A phenylalanine on a helix of the target, 4-carboxymuconolactone decarboxylase from Hyphomicrobiales, lay where all three CDR loops of a designed nanobody converged. Glutamates and tryptophans surrounded it, and the long CDR3 reached across to a neighboring helix. The structures here were modeled, so every effect on binding is a prediction rather than a measurement.

Target: MRRLIGENNYRERSEHVRSFGAELQEVAEQFVFEEVWMREGLDWRSRSLLCLGALTARGMWRPLRLHLHGAFNNGLTETEIREAIIHLAVYCGFPNASEANHVVEQVLAERRRPEPDAKE

Starting nanobody, numbered sequentially along the chain: EVQLQASGGGLVQAGGSLRLSCAASGSDRPFRYMAWYRQSPGKERELVAKSLRRRTYAADSVKGRFTISNDAAKNTVDLQMNSLKPEDTAVYYCNAALLISDGGLFSINQVWGQGTQVTVSS

In silico complex, binder last:
Amino acid sequence: MRRLIGENNYRERSEHVRSFGAELQEVAEQFVFEEVWMREGLDWRSRSLLCLGALTARGMWRPLRLHLHGAFNNGLTETEIREAIIHLAVYCGFPNASEANHVVEQVLAERRRPEPDAKE
Amino acid sequence: EVQLQASGGGLVQAGGSLRLSCAASGSDRPFRYMAWYRQSPGKERELVAKSLRRRTYAADSVKGRFTISNDAAKNTVDLQMNSLKPEDTAVYYCNAALLISDGGLFSINQVWGQGTQVTVSS
């Protein structure tokens, strides 16, 4: 888990405190898996690219960081991510594309660090 | 680090049975989705069976012969393979996917195990 989303994101996601919105979260998670991502008409790496584009266009940088980890785990390469952001600059504007690049640099640094498991 | 360990492969005669097992480690939470894929030489990796919560699916080519089952408490998924045929010979891979959320935005992150060889002799 930690390598999938980075240490800080993993720690926040793994806490077992049931939030006020937990029931909505469970319904949304069921819909996301069963009705959207499990559909056969588009593969998961392509779906990840759509998410990166939407989040970059909306300027949602914290969710973008999470989805970049997911994109790498779904088989996207650094080269493909670089090309995607260059492409997005045309449609989202250069400031948003530049900020997305900064988020990619952060994600790459997180993925290169040894996983500091627990007491390590 | 999340890891999947596949086991149970081997050599079996046609008509025989084999049970593959996949165990997840490095996660404090059970996976919502686990699946088995296979890849024959020169072919693309293909879905064999999947388990999502309490629902299961098997590909048409193995339906009625292969059964996927999961144990959320042990964080494992097994593939029971019956009536094996030579065309079932392949490297079998287990796969899991995690839903990661931040502010209601969801990311699907998949993880792959190392393959286990299944060889079905005539």

That phenylalanine was the target's Phe33. All mutations were made in the binder, and each candidate was built on and compared with the incumbent, the best design up to that point.

The first candidate was Leu52Val + Ile108Val + Asn109Phe. Leu52 in CDR2 had rested on the target's Phe33, Glu34 and Met38. In CDR3, Ile108 had packed against target Phe33, Trp37 and Trp44, while Asn109 touched only Asn73. The model suggested that the trio enhanced recognition, and it became the incumbent. Val52 gave up Phe33, Val108 kept its aromatic partners, and Phe109 spread over target Leu4, Ile5, Leu66, His69, Gly70 and Asn73. Filling that largely nonpolar hollow was the likeliest benefit, though the three changes were not separated.

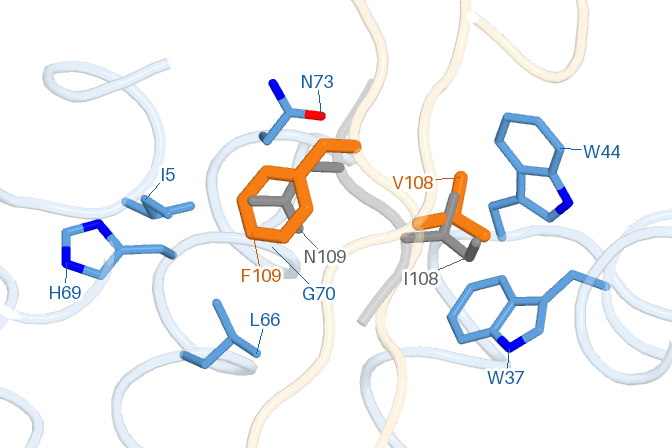
Ile108Val + Asn109Phe, with old side chains gray, new ones orange, and target Ile5, Trp37, Trp44, Leu66, His69, Gly70 and Asn73 blue. These views use one predicted model apiece and draw its polar contacts as dashes; the description keeps to bonds found in a majority of the models.

Tyr33Leu replaced a CDR1 ring that lay on the target's Phe33, Met38 and Trp44. This binder was predicted to bind less readily and was set aside. Leucine kept Phe33 and Met38 but missed Trp44, and a salt bridge from binder Lys50 to target Glu40 disappeared. Whether either loss caused the decline was unclear.

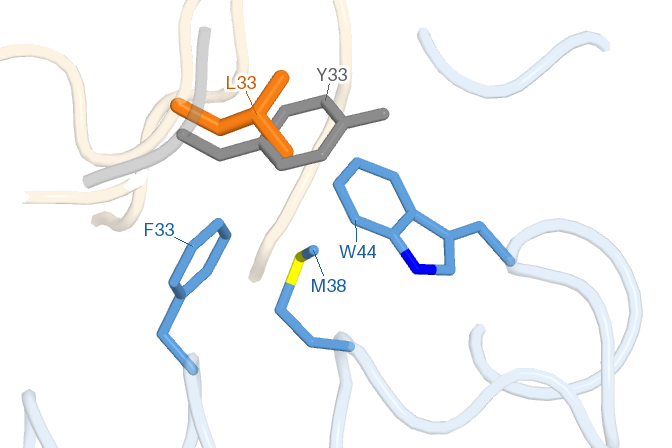
Tyr33Leu beside target Phe33, Met38 and Trp44.

Phe106Arg altered a CDR3 residue that packed against target Gln25, Ala28, Glu29 and Val32, its backbone hydrogen-bonded to His67. With arginine introduced, predicted affinity fell sharply. The complex could not be modeled reliably, so there were no new contacts to inspect. A charged group was probably a poor substitute for a ring lying on alanine and valine.

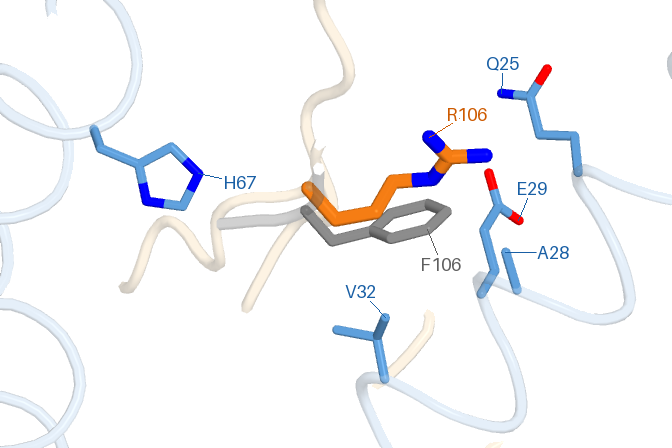
Phe106Arg with target Gln25, Ala28, Glu29, Val32 and His67.

Arg29Glu reversed a CDR1 charge that paired with the target's Glu29 but also sat near its Arg13. Relative to the incumbent, computed affinity was greatly lowered, and no dependable binding geometry emerged. Placing a carboxylate beside the target's glutamate plausibly created more repulsion than the nearby arginine could offset.

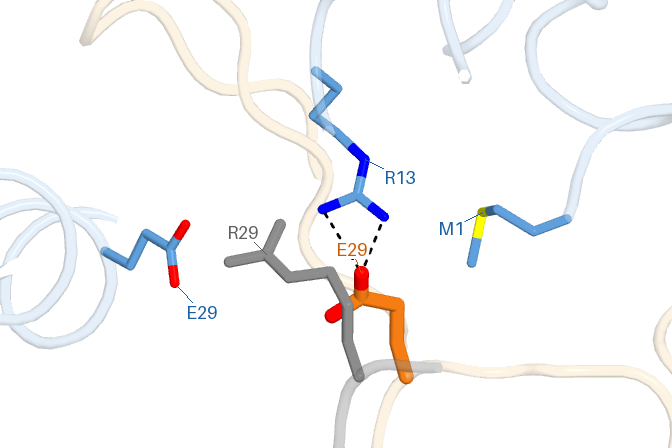
Arg29Glu with target Met1, Arg13 and Glu29.

Arg53Trp + Leu99Ile changed a CDR2 arginine salt-bridged to target Glu34 and a CDR3 leucine seated on target Glu29, Val32 and Phe33. With both in place, the binder appeared in the model to fall far short of the incumbent, and its placement was uncertain. The bulky indole or isoleucine's branch near the backbone might have spoiled the fit, but neither could be singled out.

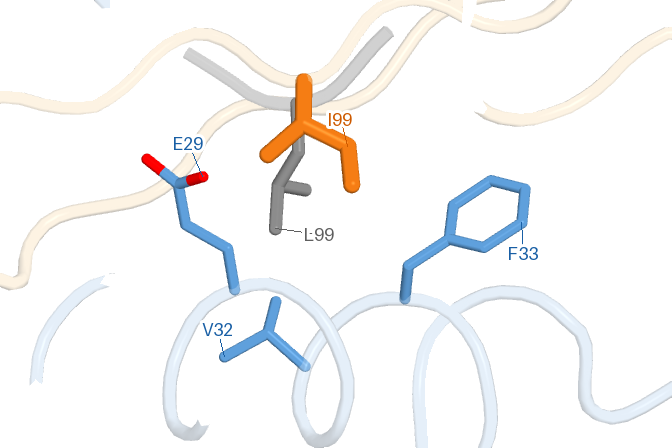
Leu99Ile with target Glu29, Val32 and Phe33.

In Arg55Lys + Asp102Gln, the CDR2 arginine had no persistent partner in the incumbent, while the CDR3 aspartate paired with target Arg62 but lay close to Glu12. The model suggested improved recognition, and both mutations were carried forward. Lys55 likewise stayed unengaged, and Gln102 settled against target Arg62, Pro63 and Leu66. A neutral amide may have relieved repulsion from Glu12, although the lysine's share was unknown.

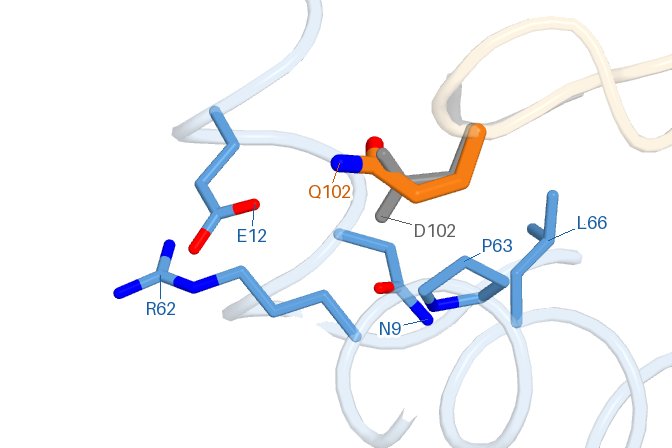
Asp102Gln with target Asn9, Glu12, Arg62, Pro63 and Leu66.

Leu105Thr shortened a CDR3 side chain that leaned on the target's Met60 and Pro63, with a backbone hydrogen bond to His67. The binder was now expected to bind more readily, and it took over as incumbent. Threonine left Met60, kept Pro63, and both packed against and hydrogen-bonded to His67. Binder Ser101 gained hydrogen bonds to target Arg13 and Glu29, while Gln102 lost its recent packing. A small hydroxyl-bearing residue seemed to suit the histidine and perhaps let the loop resettle.

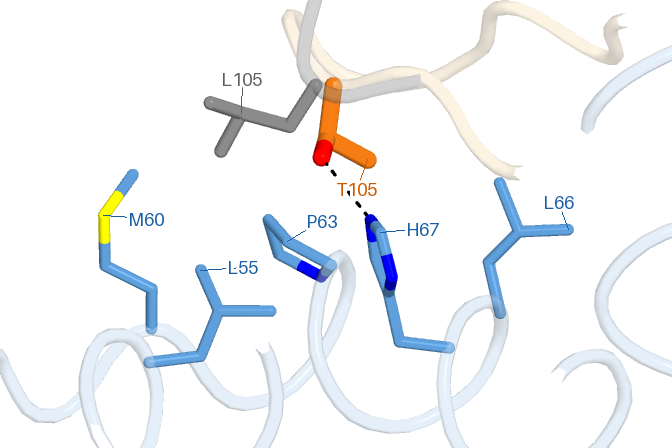
Leu105Thr with target Leu55, Met60, Pro63, Leu66 and His67.

Asp28Tyr removed a CDR1 carboxylate that formed a salt bridge with the target's Arg13. With tyrosine introduced, modeled affinity fell. The ring only grazed target Met1 and Arg13, and binder Ser101 lost its backbone bond to that arginine. A charge pair had apparently been traded for very little packing.

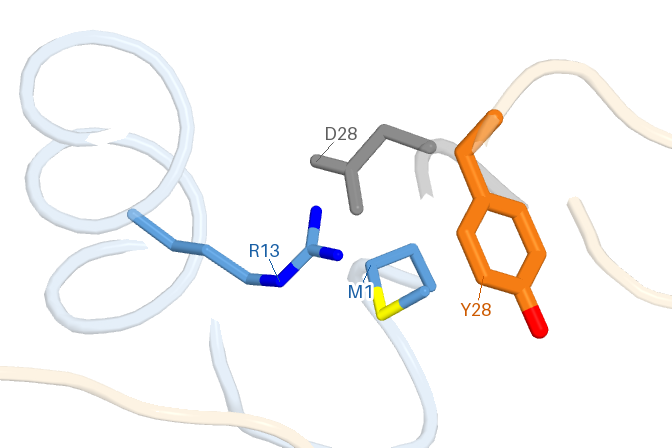
Asp28Tyr with target Met1 and Arg13.

Arg29Gly deleted the CDR1 side chain that by now bridged to target Glu26 and Glu29, still close to Arg13. Predicted affinity was neither clearly raised nor lowered, so the incumbent stayed. Glycine made no lasting contact. The arginine's attractions and repulsion may have roughly canceled, which implied that the earlier glutamate did its harm by adding negative charge.

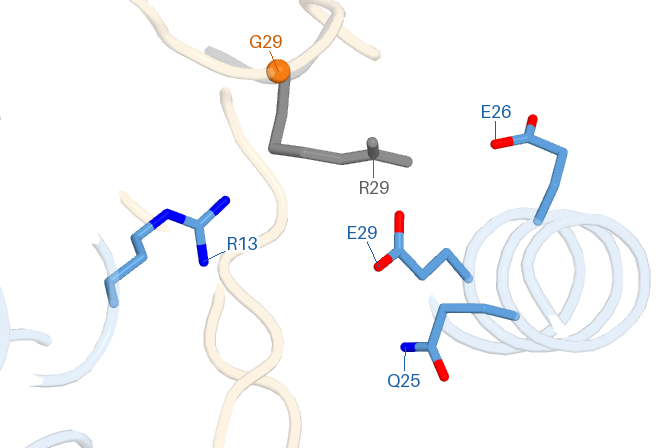
Arg29Gly with target Arg13, Gln25, Glu26 and Glu29.

Tyr33Gln returned to the CDR1 tyrosine, which at this stage touched the target's Phe33 and Met38. With glutamine in place, the binder was predicted to outbind the incumbent, and replaced it. Gln33 touched only Phe33, while binder Val52 gained packing on target Phe33 and Glu34. The ring was evidently dispensable, but the contacts did not explain why glutamine helped when leucine, in an earlier background, had hurt.

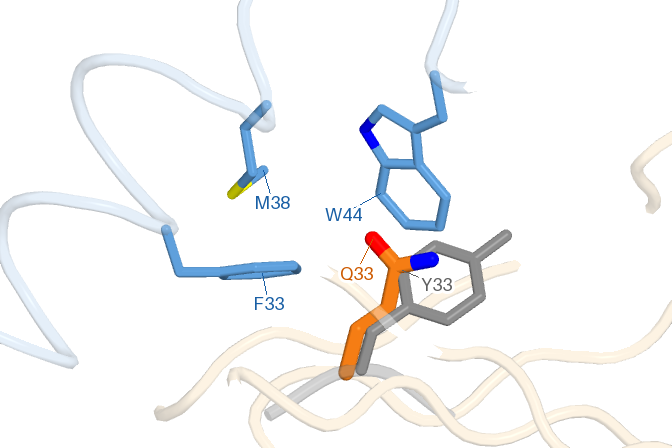
Tyr33Gln beside target Phe33, Met38 and Trp44.

Arg53Asn changed the CDR2 residue that hydrogen-bonded to target Gln30 and salt-bridged to Glu34. The model suggested essentially no effect on recognition, and the arginine was retained. Asparagine lost Gln30 but still packed against Glu34 and hydrogen-bonded to it, so a neutral polar partner seemed sufficient there.

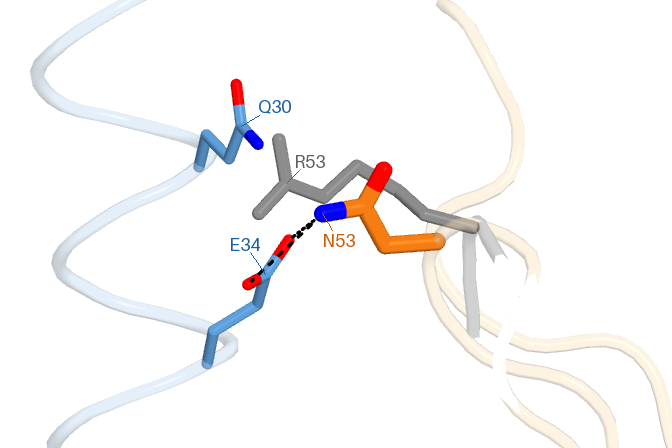
Arg53Asn with target Gln30 and Glu34.

Ile100Leu rearranged a CDR3 side chain lying on the target's Ile5 and Leu66. The binder was computed to bind about as before, and the change was not adopted. Leucine touched target Met1 instead, and binder Ser101 lost its bonds to Arg13 and Glu29. New packing elsewhere, including binder Tyr57 on target Met38, may have compensated.

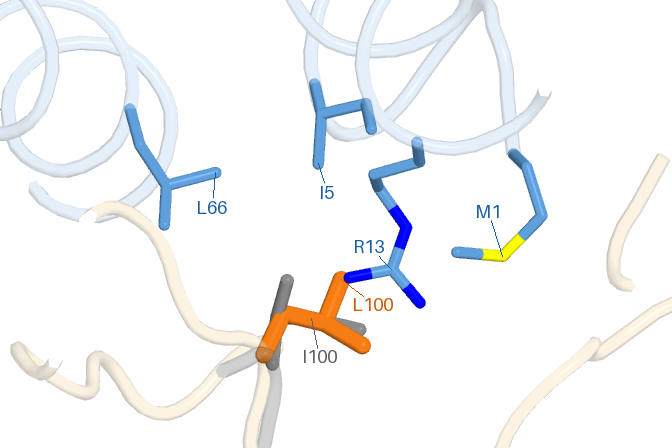
Ile100Leu with target Met1, Ile5, Arg13 and Leu66.

Val108Ala trimmed the CDR3 residue nestled among target Phe33, Trp37 and Trp44. With alanine introduced, predicted affinity fell steeply. It kept both tryptophans and the backbone bond to target Asn74 but no longer reached Phe33, and binder Val52 lost that ring too. Isoleucine and valine had each spanned this aromatic pocket, and a lone methyl probably left it underfilled.

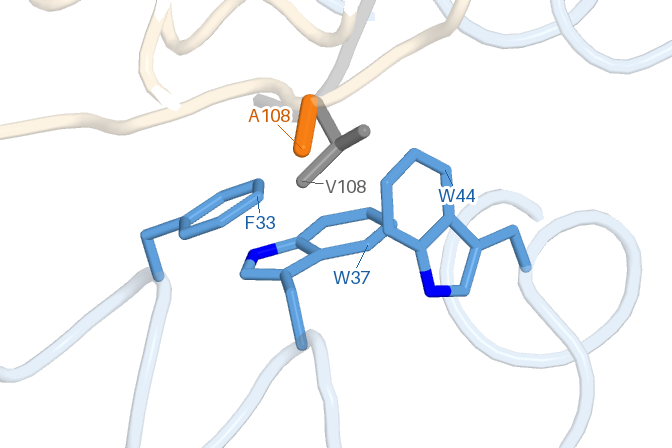
Val108Ala with target Phe33, Trp37 and Trp44.

Ile100Ser + Phe109Asn made two CDR3 residues polar. Both had touched the target's Ile5 and Leu66, and the phenylalanine also covered Leu4, His69, Gly70 and Asn73. Against the incumbent, modeled affinity was much lower. The binder shifted on the target, leaving Ser100 on Leu66 and Asn109 on Gly70 and Asn73, with a hydrogen bond to the latter. Losing hydrophobic cover over target Leu4 and Ile5 was the probable cost, though it could not be divided between the mutations.

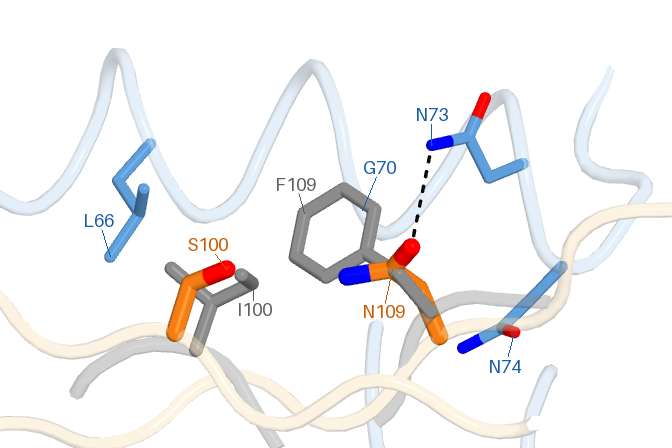
Ile100Ser + Phe109Asn, with the old binder laid onto the new pose, near target Leu66, Gly70, Asn73 and Asn74.

Leu99Gln + Ser101Asn + Val111Ala fell entirely within CDR3. Leu99 had packed on target Glu29, Val32, Phe33 and Trp37, Ser101 had hydrogen-bonded to Arg13, Gln25 and Glu29, and Val111 had touched Leu4. With these in place, the binder was predicted to underperform the incumbent badly. Gln99 held only target Glu29, Asn101 lost Gln25, and Ala111 had no stable partner. Withdrawing leucine from the hydrophobic center looked costly, but all three could have contributed.

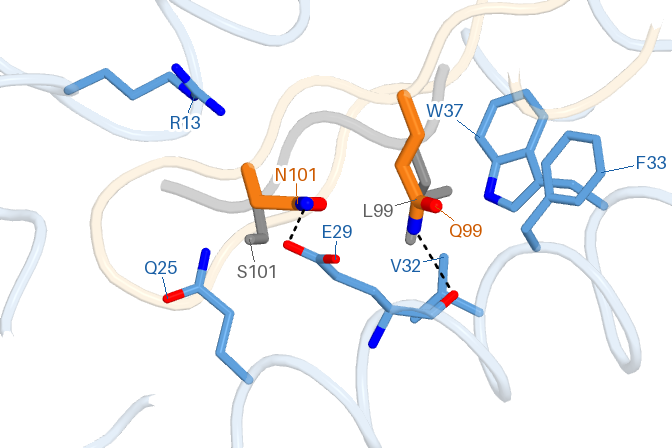
Leu99Gln + Ser101Asn with target Arg13, Gln25, Glu29, Val32, Phe33 and Trp37.

Gly26Arg + Leu99Met + Phe106Val involved a CDR1 glycine that brushed target Met1, the same central leucine, and the CDR3 ring on target Ala28 and Val32. The model suggested that the combination severely hindered recognition. Arg26 found no partner, Met99 lost target Val32 and Trp37, and Val106 exchanged Ala28 for Glu29. The binder's Asp28 also lost its salt bridge to target Arg13. Staying nonpolar at 99 and 106 may not have been enough without the matching shape, though the added arginine confounded that reading.

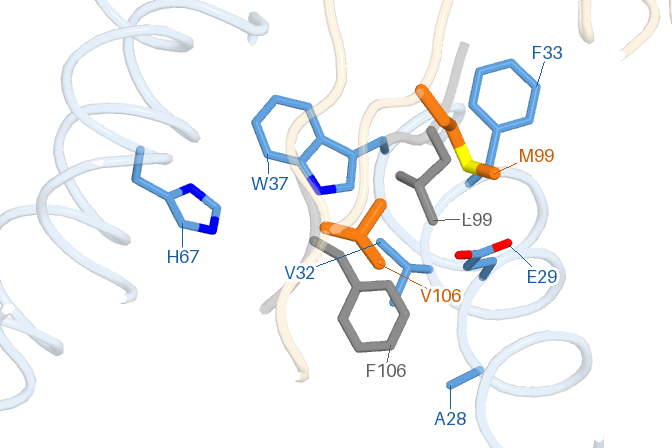
Leu99Met + Phe106Val with target Ala28, Glu29, Val32, Phe33, Trp37 and His67.

Ser101Asn + Phe109Tyr altered the CDR3 serine bonded to target Arg13, Gln25 and Glu29, along with the ring in the hollow by target Leu4 and Leu66. The binder was expected to bind less readily and was dropped. Tyr109 kept the ring's packing and added hydrogen bonds to the backbone of target Leu66 and Gly70, while Asn101 lost those to Gln25 and Glu29. Either the serine's lost bonds or the cost of burying a hydroxyl could have outweighed the additions.

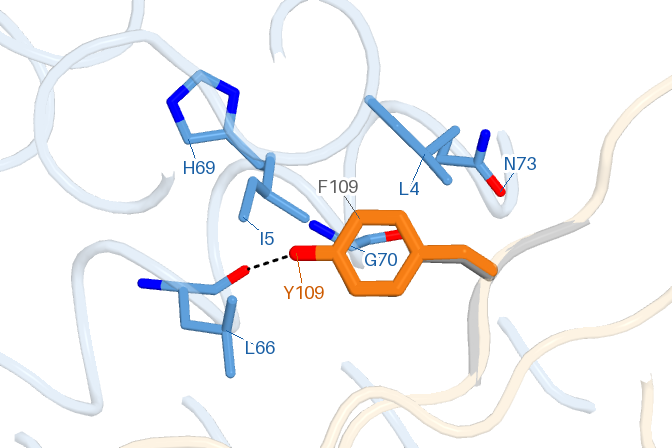
Phe109Tyr with target Leu4, Ile5, Leu66, His69, Gly70 and Asn73.

The best design overall was therefore the incumbent established by Tyr33Gln. It carried Tyr33Gln + Leu52Val + Arg55Lys + Asp102Gln + Leu105Thr + Ile108Val + Asn109Phe, had a confidently modeled interface, and was predicted to bind far better than the starting nanobody.

Final sequence: EVQLQASGGGLVQAGGSLRLSCAASGSDRPFRQMAWYRQSPGKERELVAKSVRRKTYAADSVKGRFTISNDAAKNTVDLQMNSLKPEDTAVYYCNAALLISQGGTFSVFQVWGQGTQVTVSS

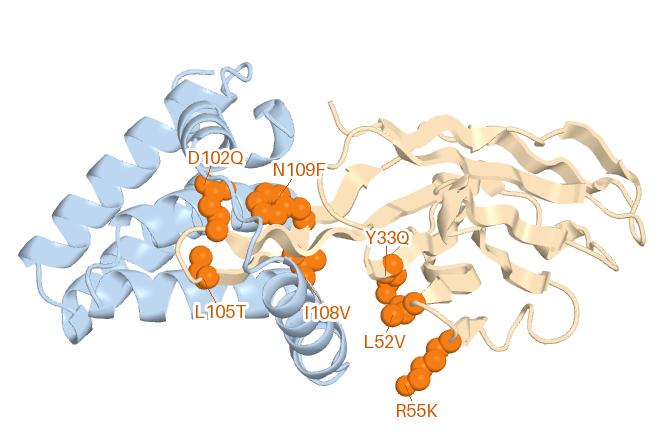
The whole final complex, target pale blue and binder pale orange, with side chains that differ from the start as orange spheres.

The predictions favored a binder anchored by hydrophobic CDR3 side chains. Position 108 needed more than alanine, with valine sufficient to fill the pocket of target Phe33, Trp37 and Trp44. Leu99 lay alongside, Phe106 covered target Ala28 and Val32, and Phe109 occupied the hollow by target Leu4, Ile5 and Leu66, next to an isoleucine or leucine at binder position 100. Every candidate replacing Leu99, Phe106 or Phe109 was predicted to be weaker, although most carried other mutations too.

Around that core, the predictions favored polar residues: threonine at 105 against target His67, aspartate at 28 facing target Arg13, glutamine at 33 and, less certainly, serine at 101 and glutamine at 102. The binder's salt bridges from Arg29 and Arg53 were each dispensable. The changes to avoid were an acid at 29 facing the target's glutamates, arginine at 106, tyrosine at 28, leucine at 33, and smaller or polar replacements that uncovered the hydrophobic core.